Engineer: The target is a DUF3718 domain-containing protein from an unclassified Psychrosphaera, possibly just one domain of it, and the binder is a nanobody.

Target sequence: MKSVLTIVLLATMFAPTYVKANDGLAETICSYIEVDNKSRLRKVLKANNIRIRNIYDSVLCDGQTMLRFAITSEANSVGGFIVSKLPVVALNTPESNGKTLVQWADEFGHSASPVVAIARDRMGE

Starting nanobody: QVQLVESGGGLVQAGGSLRLSCAASGFTSSTPYTAWYRQAPGKEREWVAAITGSGGRTKYADSVKGRFTISRDNAKNTVYLQMNSLKPEDTAVYYCYVQDGRDYWGQGTQVTVSA

In silico complex, binder last:
Amino acid sequence: MKSVLTIVLLATMFAPTYVKANDGLAETICSYIEVDNKSRLRKVLKANNIRIRNIYDSVLCDGQTMLRFAITSEANSVGGFIVSKLPVVALNTPESNGKTLVQWADEFGHSASPVVAIARDRMGE
Amino acid sequence: QVQLVESGGGLVQAGGSLRLSCAASGFTSSTPYTAWYRQAPGKEREWVAAITGSGGRTKYADSVKGRFTISRDNAKNTVYLQMNSLKPEDTAVYYCYVQDGRDYWGQGTQVTVSA
Repeated sequence: MKSVLTIVLLATMFAPTYVKANDGLAETICSYIEVDNKSRLRKVLKANNIRIRNIYDSVLCDGQTMLRFAITSEANSVGGFIVSKLPVVALNTPESNGKTLVQWADEFGHSASPVVAIARDRMGE
Repeated sequence: QVQLVESGGGLVQAGGSLRLSCAASGFTSSTPYTAWYRQAPGKEREWVAAITGSGGRTKYADSVKGRFTISRDNAKNTVYLQMNSLKPEDTAVYYCYVQDGRDYWGQGTQVTVSA
């Protein structure tokens, strides 16, 4: 079964609420996260001139943000890479479901994740 | 509309088995992150098992590894928790949780394991 990716891009005044700029690319990114393939993830981002911080809010992998998806997939190498590329203000900002990454992790059994440890450290916790 | 319906709880003797079901509808992902949590009286809610993605990646809390199995039937939009070798300490209200952009919780189903 294919993963259904809902990519929500910034809505424009004259465009649909969201624009799926590259559904194939988002699927590729999510697949590399799922299998913890940091090398291929970095390569595809570089090849497309994409910064993680610029797409983080618009890419969902199986309904989760890229970092939540990395944590639930136990993708510690990719998760560590992604969490290190986000600005601290993004880590402190509640995600679309009203919880920060760390708040979600603590409530849902992911407190021991190495990715969460990096997030806490960067947030000064 | 999003709906989560849990079923399969009940009373069982130690060593027995139960299968919990979480039927989901109205989500945008066909394979959203889905987990089971449980809460025993006087204790905090704890994560039990989760299933993600179309490939069915699963994860289990240490206390249930080898005894519980989470699975998904995509045709029925249903996630199952097969609970084998049940112990009295597994007694709790079990909750289905789905994340699909937002967090969604079921109503809970009681599991009671008698000695």

Where is the site?

Analyst: It spans the target's helical residues E34, V35, R68, F69, T72, S73, W104 and F108, and loop residues L60, D62, G63, Q64, E74, S96, N97, K99 and H110. Numbering runs sequentially along each chain, without an antibody scheme. All structures, and the effect of every mutation, are predicted rather than measured. The starting nanobody, our initial working design, has no reliable pose, so its residues have no assignable contacts.

Engineer: What does R57L do in the nanobody's CDR2?

Analyst: Computed binding goes down. Trading a positive charge for a hydrophobic branch leaves the pose uncertain, so contacts offer no explanation.

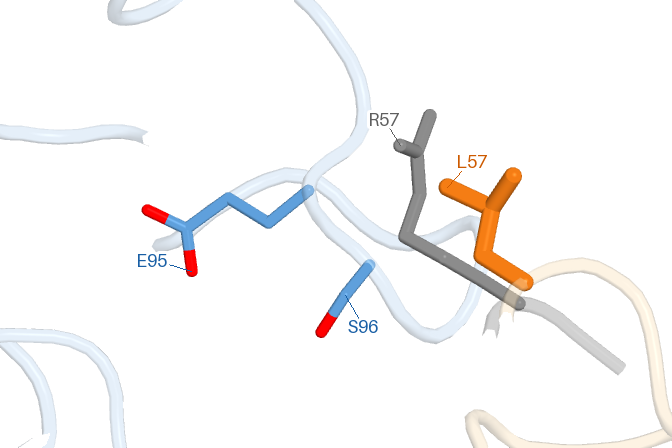
An overlay shows R57L near target E95 and S96, with the old side chain gray, the new one orange and target residues blue. These views use one predicted model apiece and draw its polar contacts as dashes; the text follows the consensus of the predictions, so the two can differ.

Engineer: And Y97R, replacing an aromatic ring in CDR3 with a charge?

Analyst: It underperforms in silico, again with no dependable placement on the target.

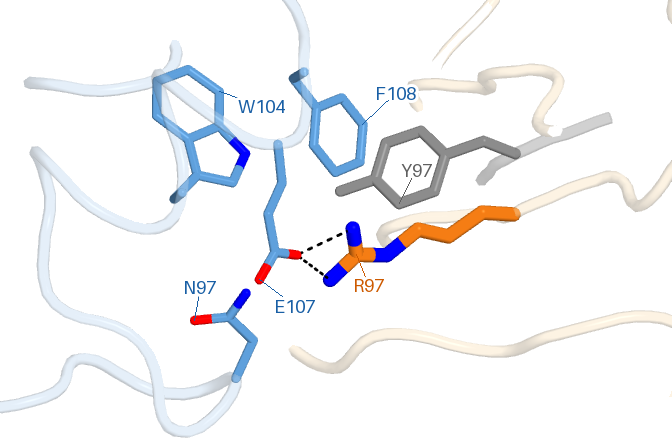
Y97R is shown with target N97, W104, E107 and F108.

Engineer: What about G101D, also in CDR3?

Analyst: That variant comes out behind in the prediction. Aspartate adds charge and restricts a flexible backbone, but without a settled pose neither can be blamed.

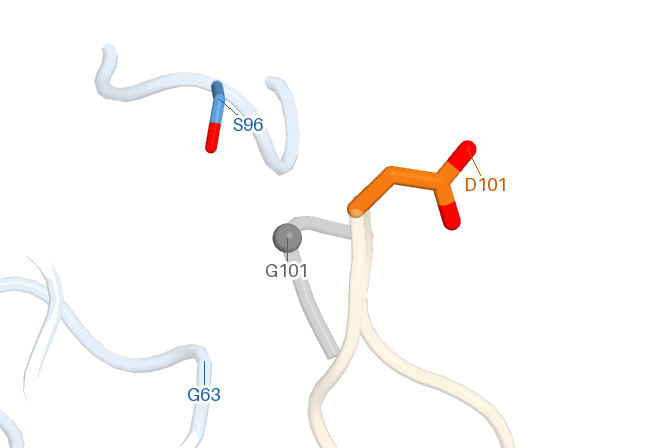
G101D is shown with target G63 and S96.

Engineer: Suppose CDR1 and CDR3 both gain hydrophobic bulk, with S30L+G101F?

Analyst: We expect a weaker binder. The complex remains ill-defined, and the two mutations' effects cannot be separated.

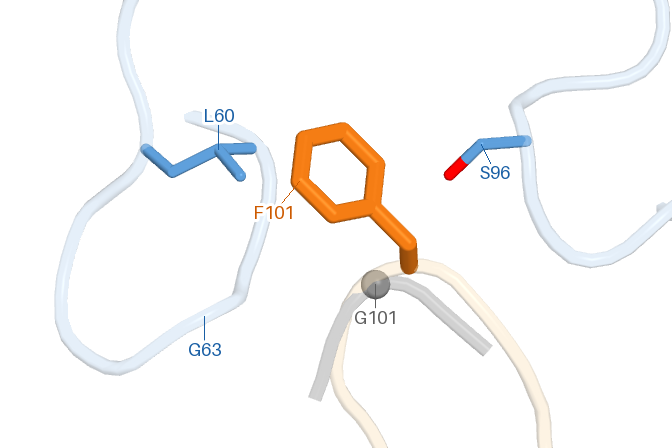
G101F is shown with target L60, G63 and S96.

Engineer: How does D100Y fare in CDR3?

Analyst: The modelled interface deteriorates. Tyrosine offers a broader packing surface than aspartate, but no trustworthy pose emerges.

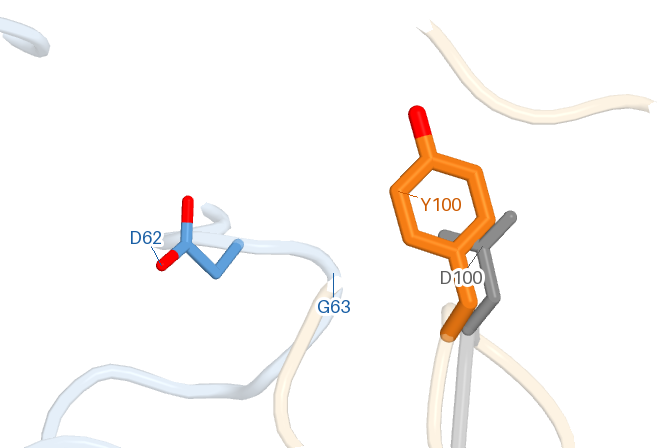
D100Y is shown with target D62 and G63.

Engineer: In CDR2, what happens with S54L?

Analyst: Predicted binding falls. Leucine lacks serine's hydrogen-bonding hydroxyl, though the placement is too uncertain to say whether that matters.

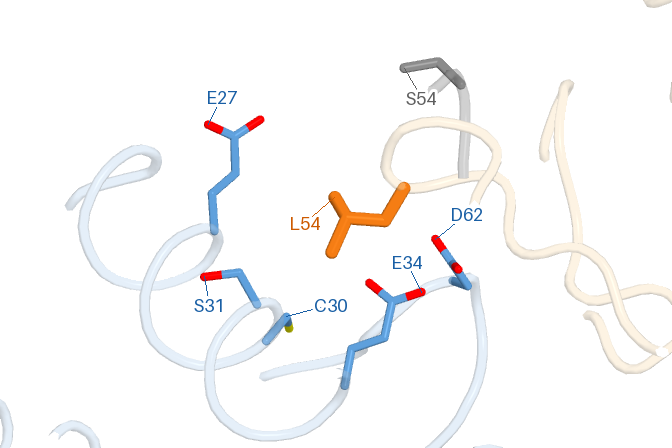
An overlay shows S54L near target E27, S31, E34 and D62.

Engineer: And next door, G53Y?

Analyst: It trails the working design in silico. A large ring now stands where there was no side chain, and the nanobody still has no clear position.

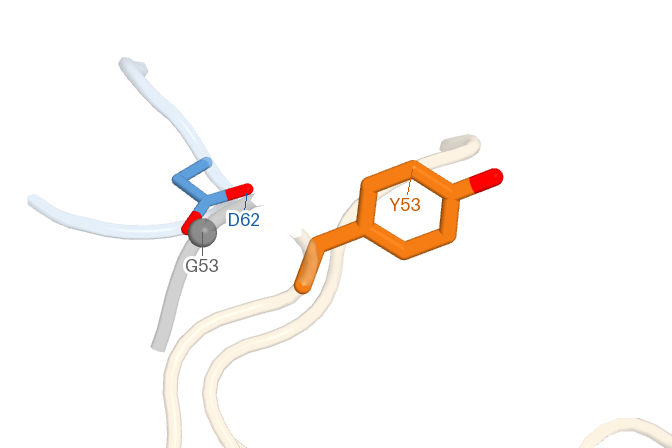
An overlay shows G53Y near target D62.

Engineer: What about D103Q, removing a negative charge from CDR3?

Analyst: The prediction puts it behind, with no interpretable contacts to show why.

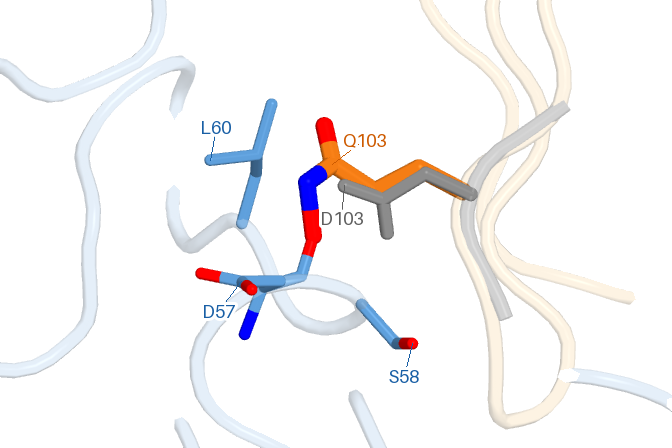
An overlay shows D103Q near target D57, S58 and L60.

Engineer: S54Y keeps a hydroxyl in CDR2, but on a ring. How does that do?

Analyst: Computed binding drops, as it does with leucine, and the pose stays unresolved.

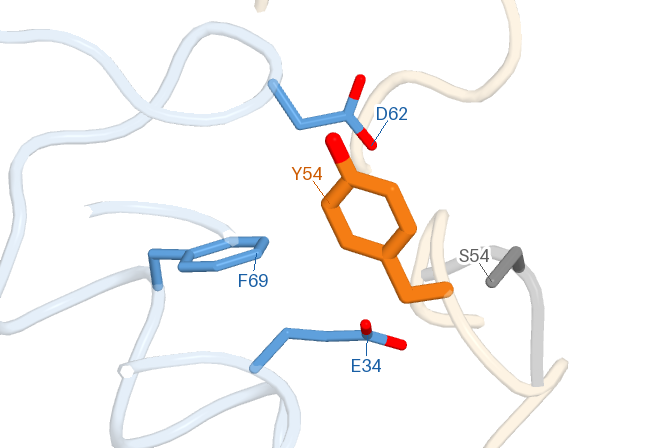
S54Y is shown with target E34, D62 and F69.

Engineer: What does Q99P do in CDR3?

Analyst: The modelled interface improves, and this becomes the working design. The nanobody now has a credible pose, with P99 resting against the target's Q64. Proline restricts the backbone, so it may hold CDR3 in a shape that fits the target's loop.

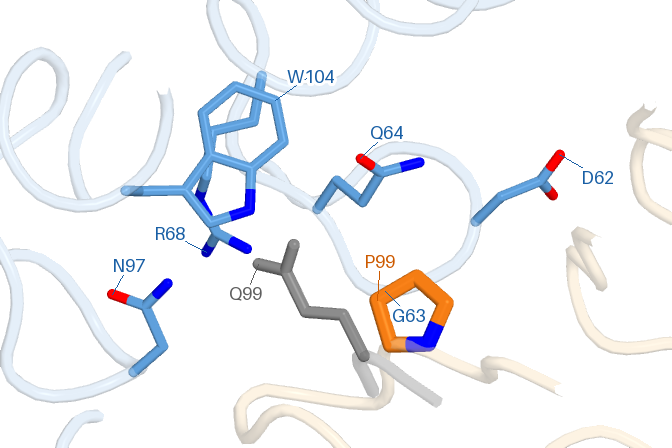
Q99P is shown with target D62, G63, Q64, R68, N97 and W104.

Engineer: Then take P99L+G101K. Besides P99 meeting target Q64, G101 uses its backbone to hydrogen-bond with the target's G63 backbone and with S96.

Analyst: This is expected to be a much weaker binder, and the pose is no longer reliable. Leucine may release the loop's constraint, or lysine may crowd a close backbone approach. The pair doesn't tell us which.

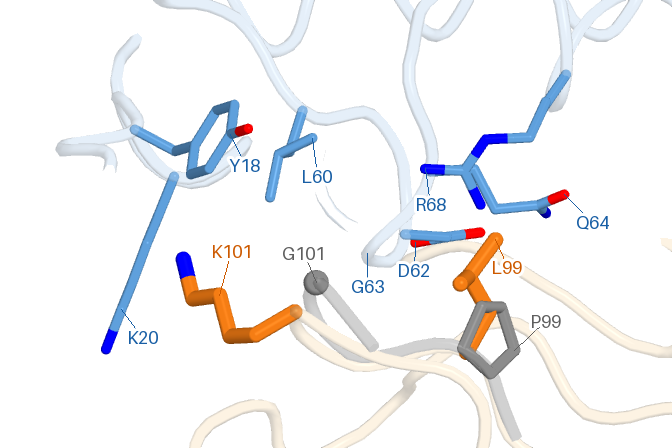
An overlay shows P99L+G101K near target L60, D62, G63, Q64 and R68.

Engineer: In CDR2, the backbone of G53 hydrogen-bonds to target D62. What about G53K?

Analyst: Computed binding goes down sharply, and the defined pose is lost. Lysine beside aspartate sounds attractive, but this position may lack room or need glycine's backbone freedom, which would also fit the tyrosine result.

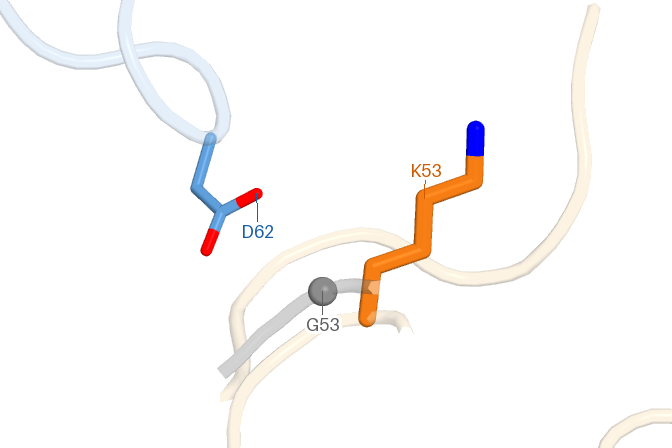
An overlay shows G53K near target D62.

Engineer: P32, in CDR1, has no consistent contact with the target. How does P32R compare?

Analyst: It outperforms the working design in silico and replaces it. R32 only grazes target D62 and G63, but other contacts shift. The nanobody's Y33 gains a backbone hydrogen bond to target D62 and packs against Q64, while framework Y37 switches its hydrogen bond from target H110 to the F108 backbone. Packing is lost between nanobody W47 and target H110, and between nanobody T52 and target E34. The benefit probably comes from this resettling, perhaps helped by a positive charge near D62.

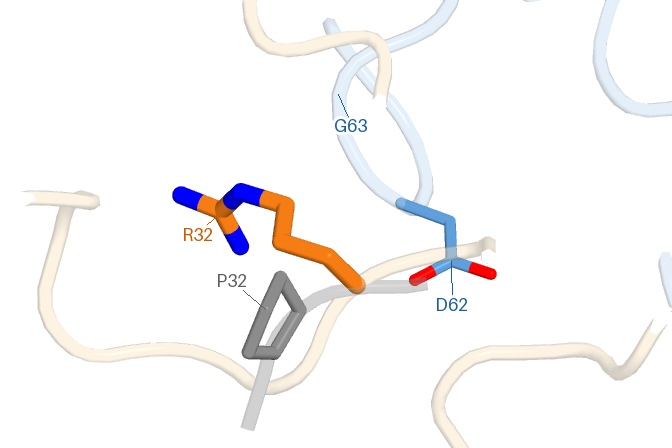
P32R is shown with target D62 and G63.

Engineer: S54 now hydrogen-bonds to target E34. What happens with S54R?

Analyst: Computed binding is essentially unchanged, so serine stays. Arginine reaches target E27, packing against it and forming a salt bridge, but the E34 bond goes. The nanobody's Y33 also loses its backbone bond to target D62, and its R57 loses its hydrogen bond and packing with target S73. Gains and losses appear to cancel.

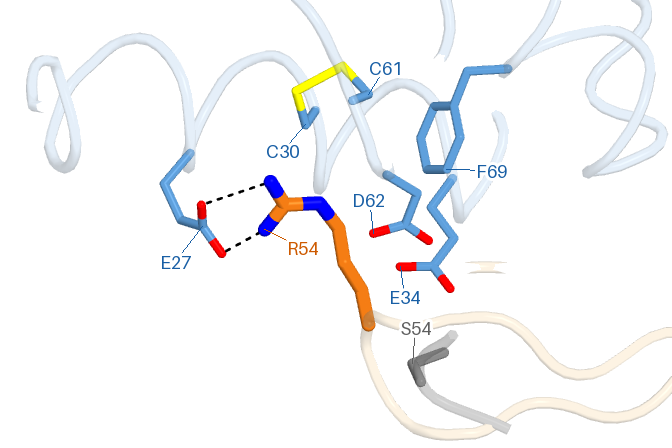
S54R is shown with target E27, C30, E34, C61, D62 and F69.

Engineer: What if P99, which lies against target Q64, is changed alone, as P99M?

Analyst: The modelled interface deteriorates badly, leaving no dependable pose. Methionine is hydrophobic too, so hydrophobicity alone seems insufficient. Together with the glutamine and leucine results, this points to proline's ring and backbone constraint.

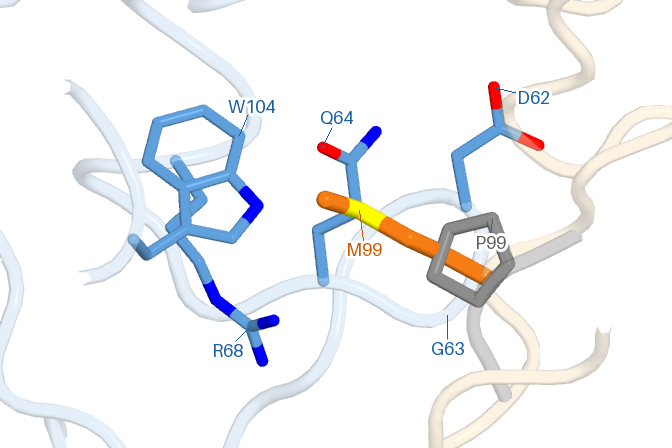
An overlay shows P99M near target D62, G63, Q64, R68 and W104.

Engineer: Consider G55L+R102D. G55 in CDR2 has no stable contact, and R102 in CDR3 just brushes target N97.

Analyst: The pair comes out ahead in the prediction, and both mutations are carried forward. L55 packs against target E34 and hydrogen-bonds to it through its backbone, while D102 lightly touches target S96 and N97. Meanwhile, nanobody Y33 loses its packing with target D62 and Q64, and nanobody R57 its bond to the target's S73 backbone. Leucine may usefully cover the glutamate's nonpolar stem, and aspartate may suit the neighborhood of target R68 and K99, but neither can be credited alone.

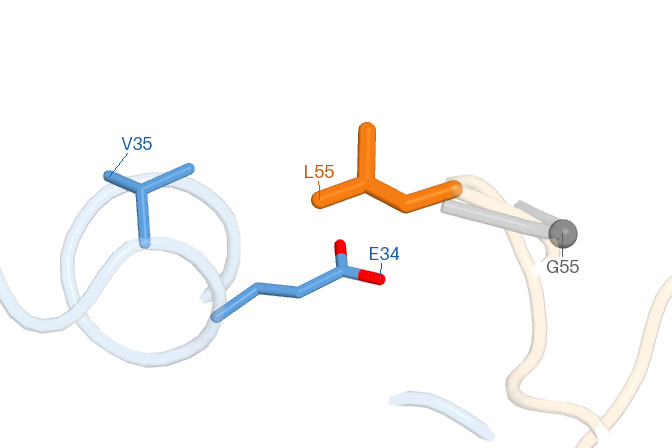
G55L is shown with target E34 and V35.

Engineer: T52 in CDR2 makes only glancing contact with target E34, D62 and T72. What does T52I do?

Analyst: Computed binding goes up, so it joins the working design. I52 packs against target S73, and nanobody Y33 regains its packing with target Q64. Isoleucine keeps threonine's branched shape but replaces the hydroxyl with a larger nonpolar group, which probably fills the space beside the helix better.

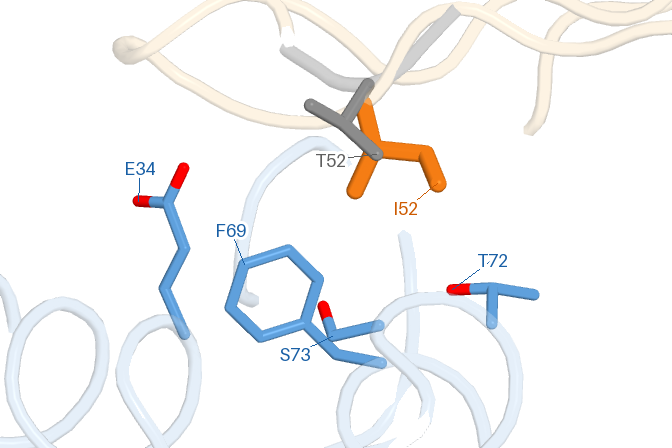
T52I is shown with target E34, F69, T72 and S73.

Engineer: Which design is best overall?

Analyst: The one carrying P32R+T52I+G55L+Q99P+R102D. It is expected to be a far stronger binder than the start, and its interface is predicted with confidence.

Final sequence: QVQLVESGGGLVQAGGSLRLSCAASGFTSSTRYTAWYRQAPGKEREWVAAIIGSLGRTKYADSVKGRFTISRDNAKNTVYLQMNSLKPEDTAVYYCYVPDGDDYWGQGTQVTVSA

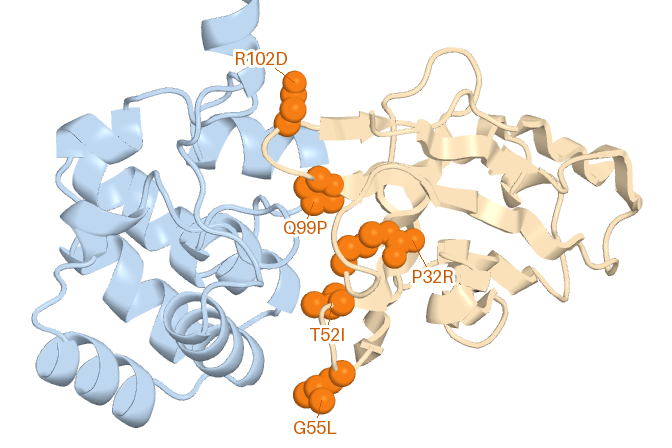
The final complex shows the target in pale blue and the nanobody in pale orange, with side chains that differ from the start as orange spheres.

Engineer: So what does this target want from a binder?

Analyst: The predictions favor a CDR3 that fits closely against the target's G63 and Q64, with proline at 99 and glycine at 101, whose backbone bonds to target G63 and S96. Beside them, the nanobody's acidic D103 forms a salt bridge with target R68 and a hydrogen bond with N97. Aromatic side chains, the nanobody's Y37, Y97 and W105, gather around target F108, while its Y33 lies against target Q64 and T72.

In CDR2, the favored design combines nonpolar packing with polar partners. I52 meets target S73, and L55 and the small, polar S54 engage target E34. R57 hydrogen-bonds to the target's backbone at E34 and S73, and K59 pairs with target E74. Some of these residues are never varied, so their roles rest on modelled contacts alone. Arginine at 32 is favored despite little direct contact, and aspartate at 102 is supported only alongside L55.

The predictions argue most clearly against replacing P99 or putting a large side chain at 53. Enlarging G101 also looks unfavorable, though that evidence comes from uncertain poses or paired mutations. Finally, they give no reason to add a salt bridge at the cost of existing hydrogen bonds and packing.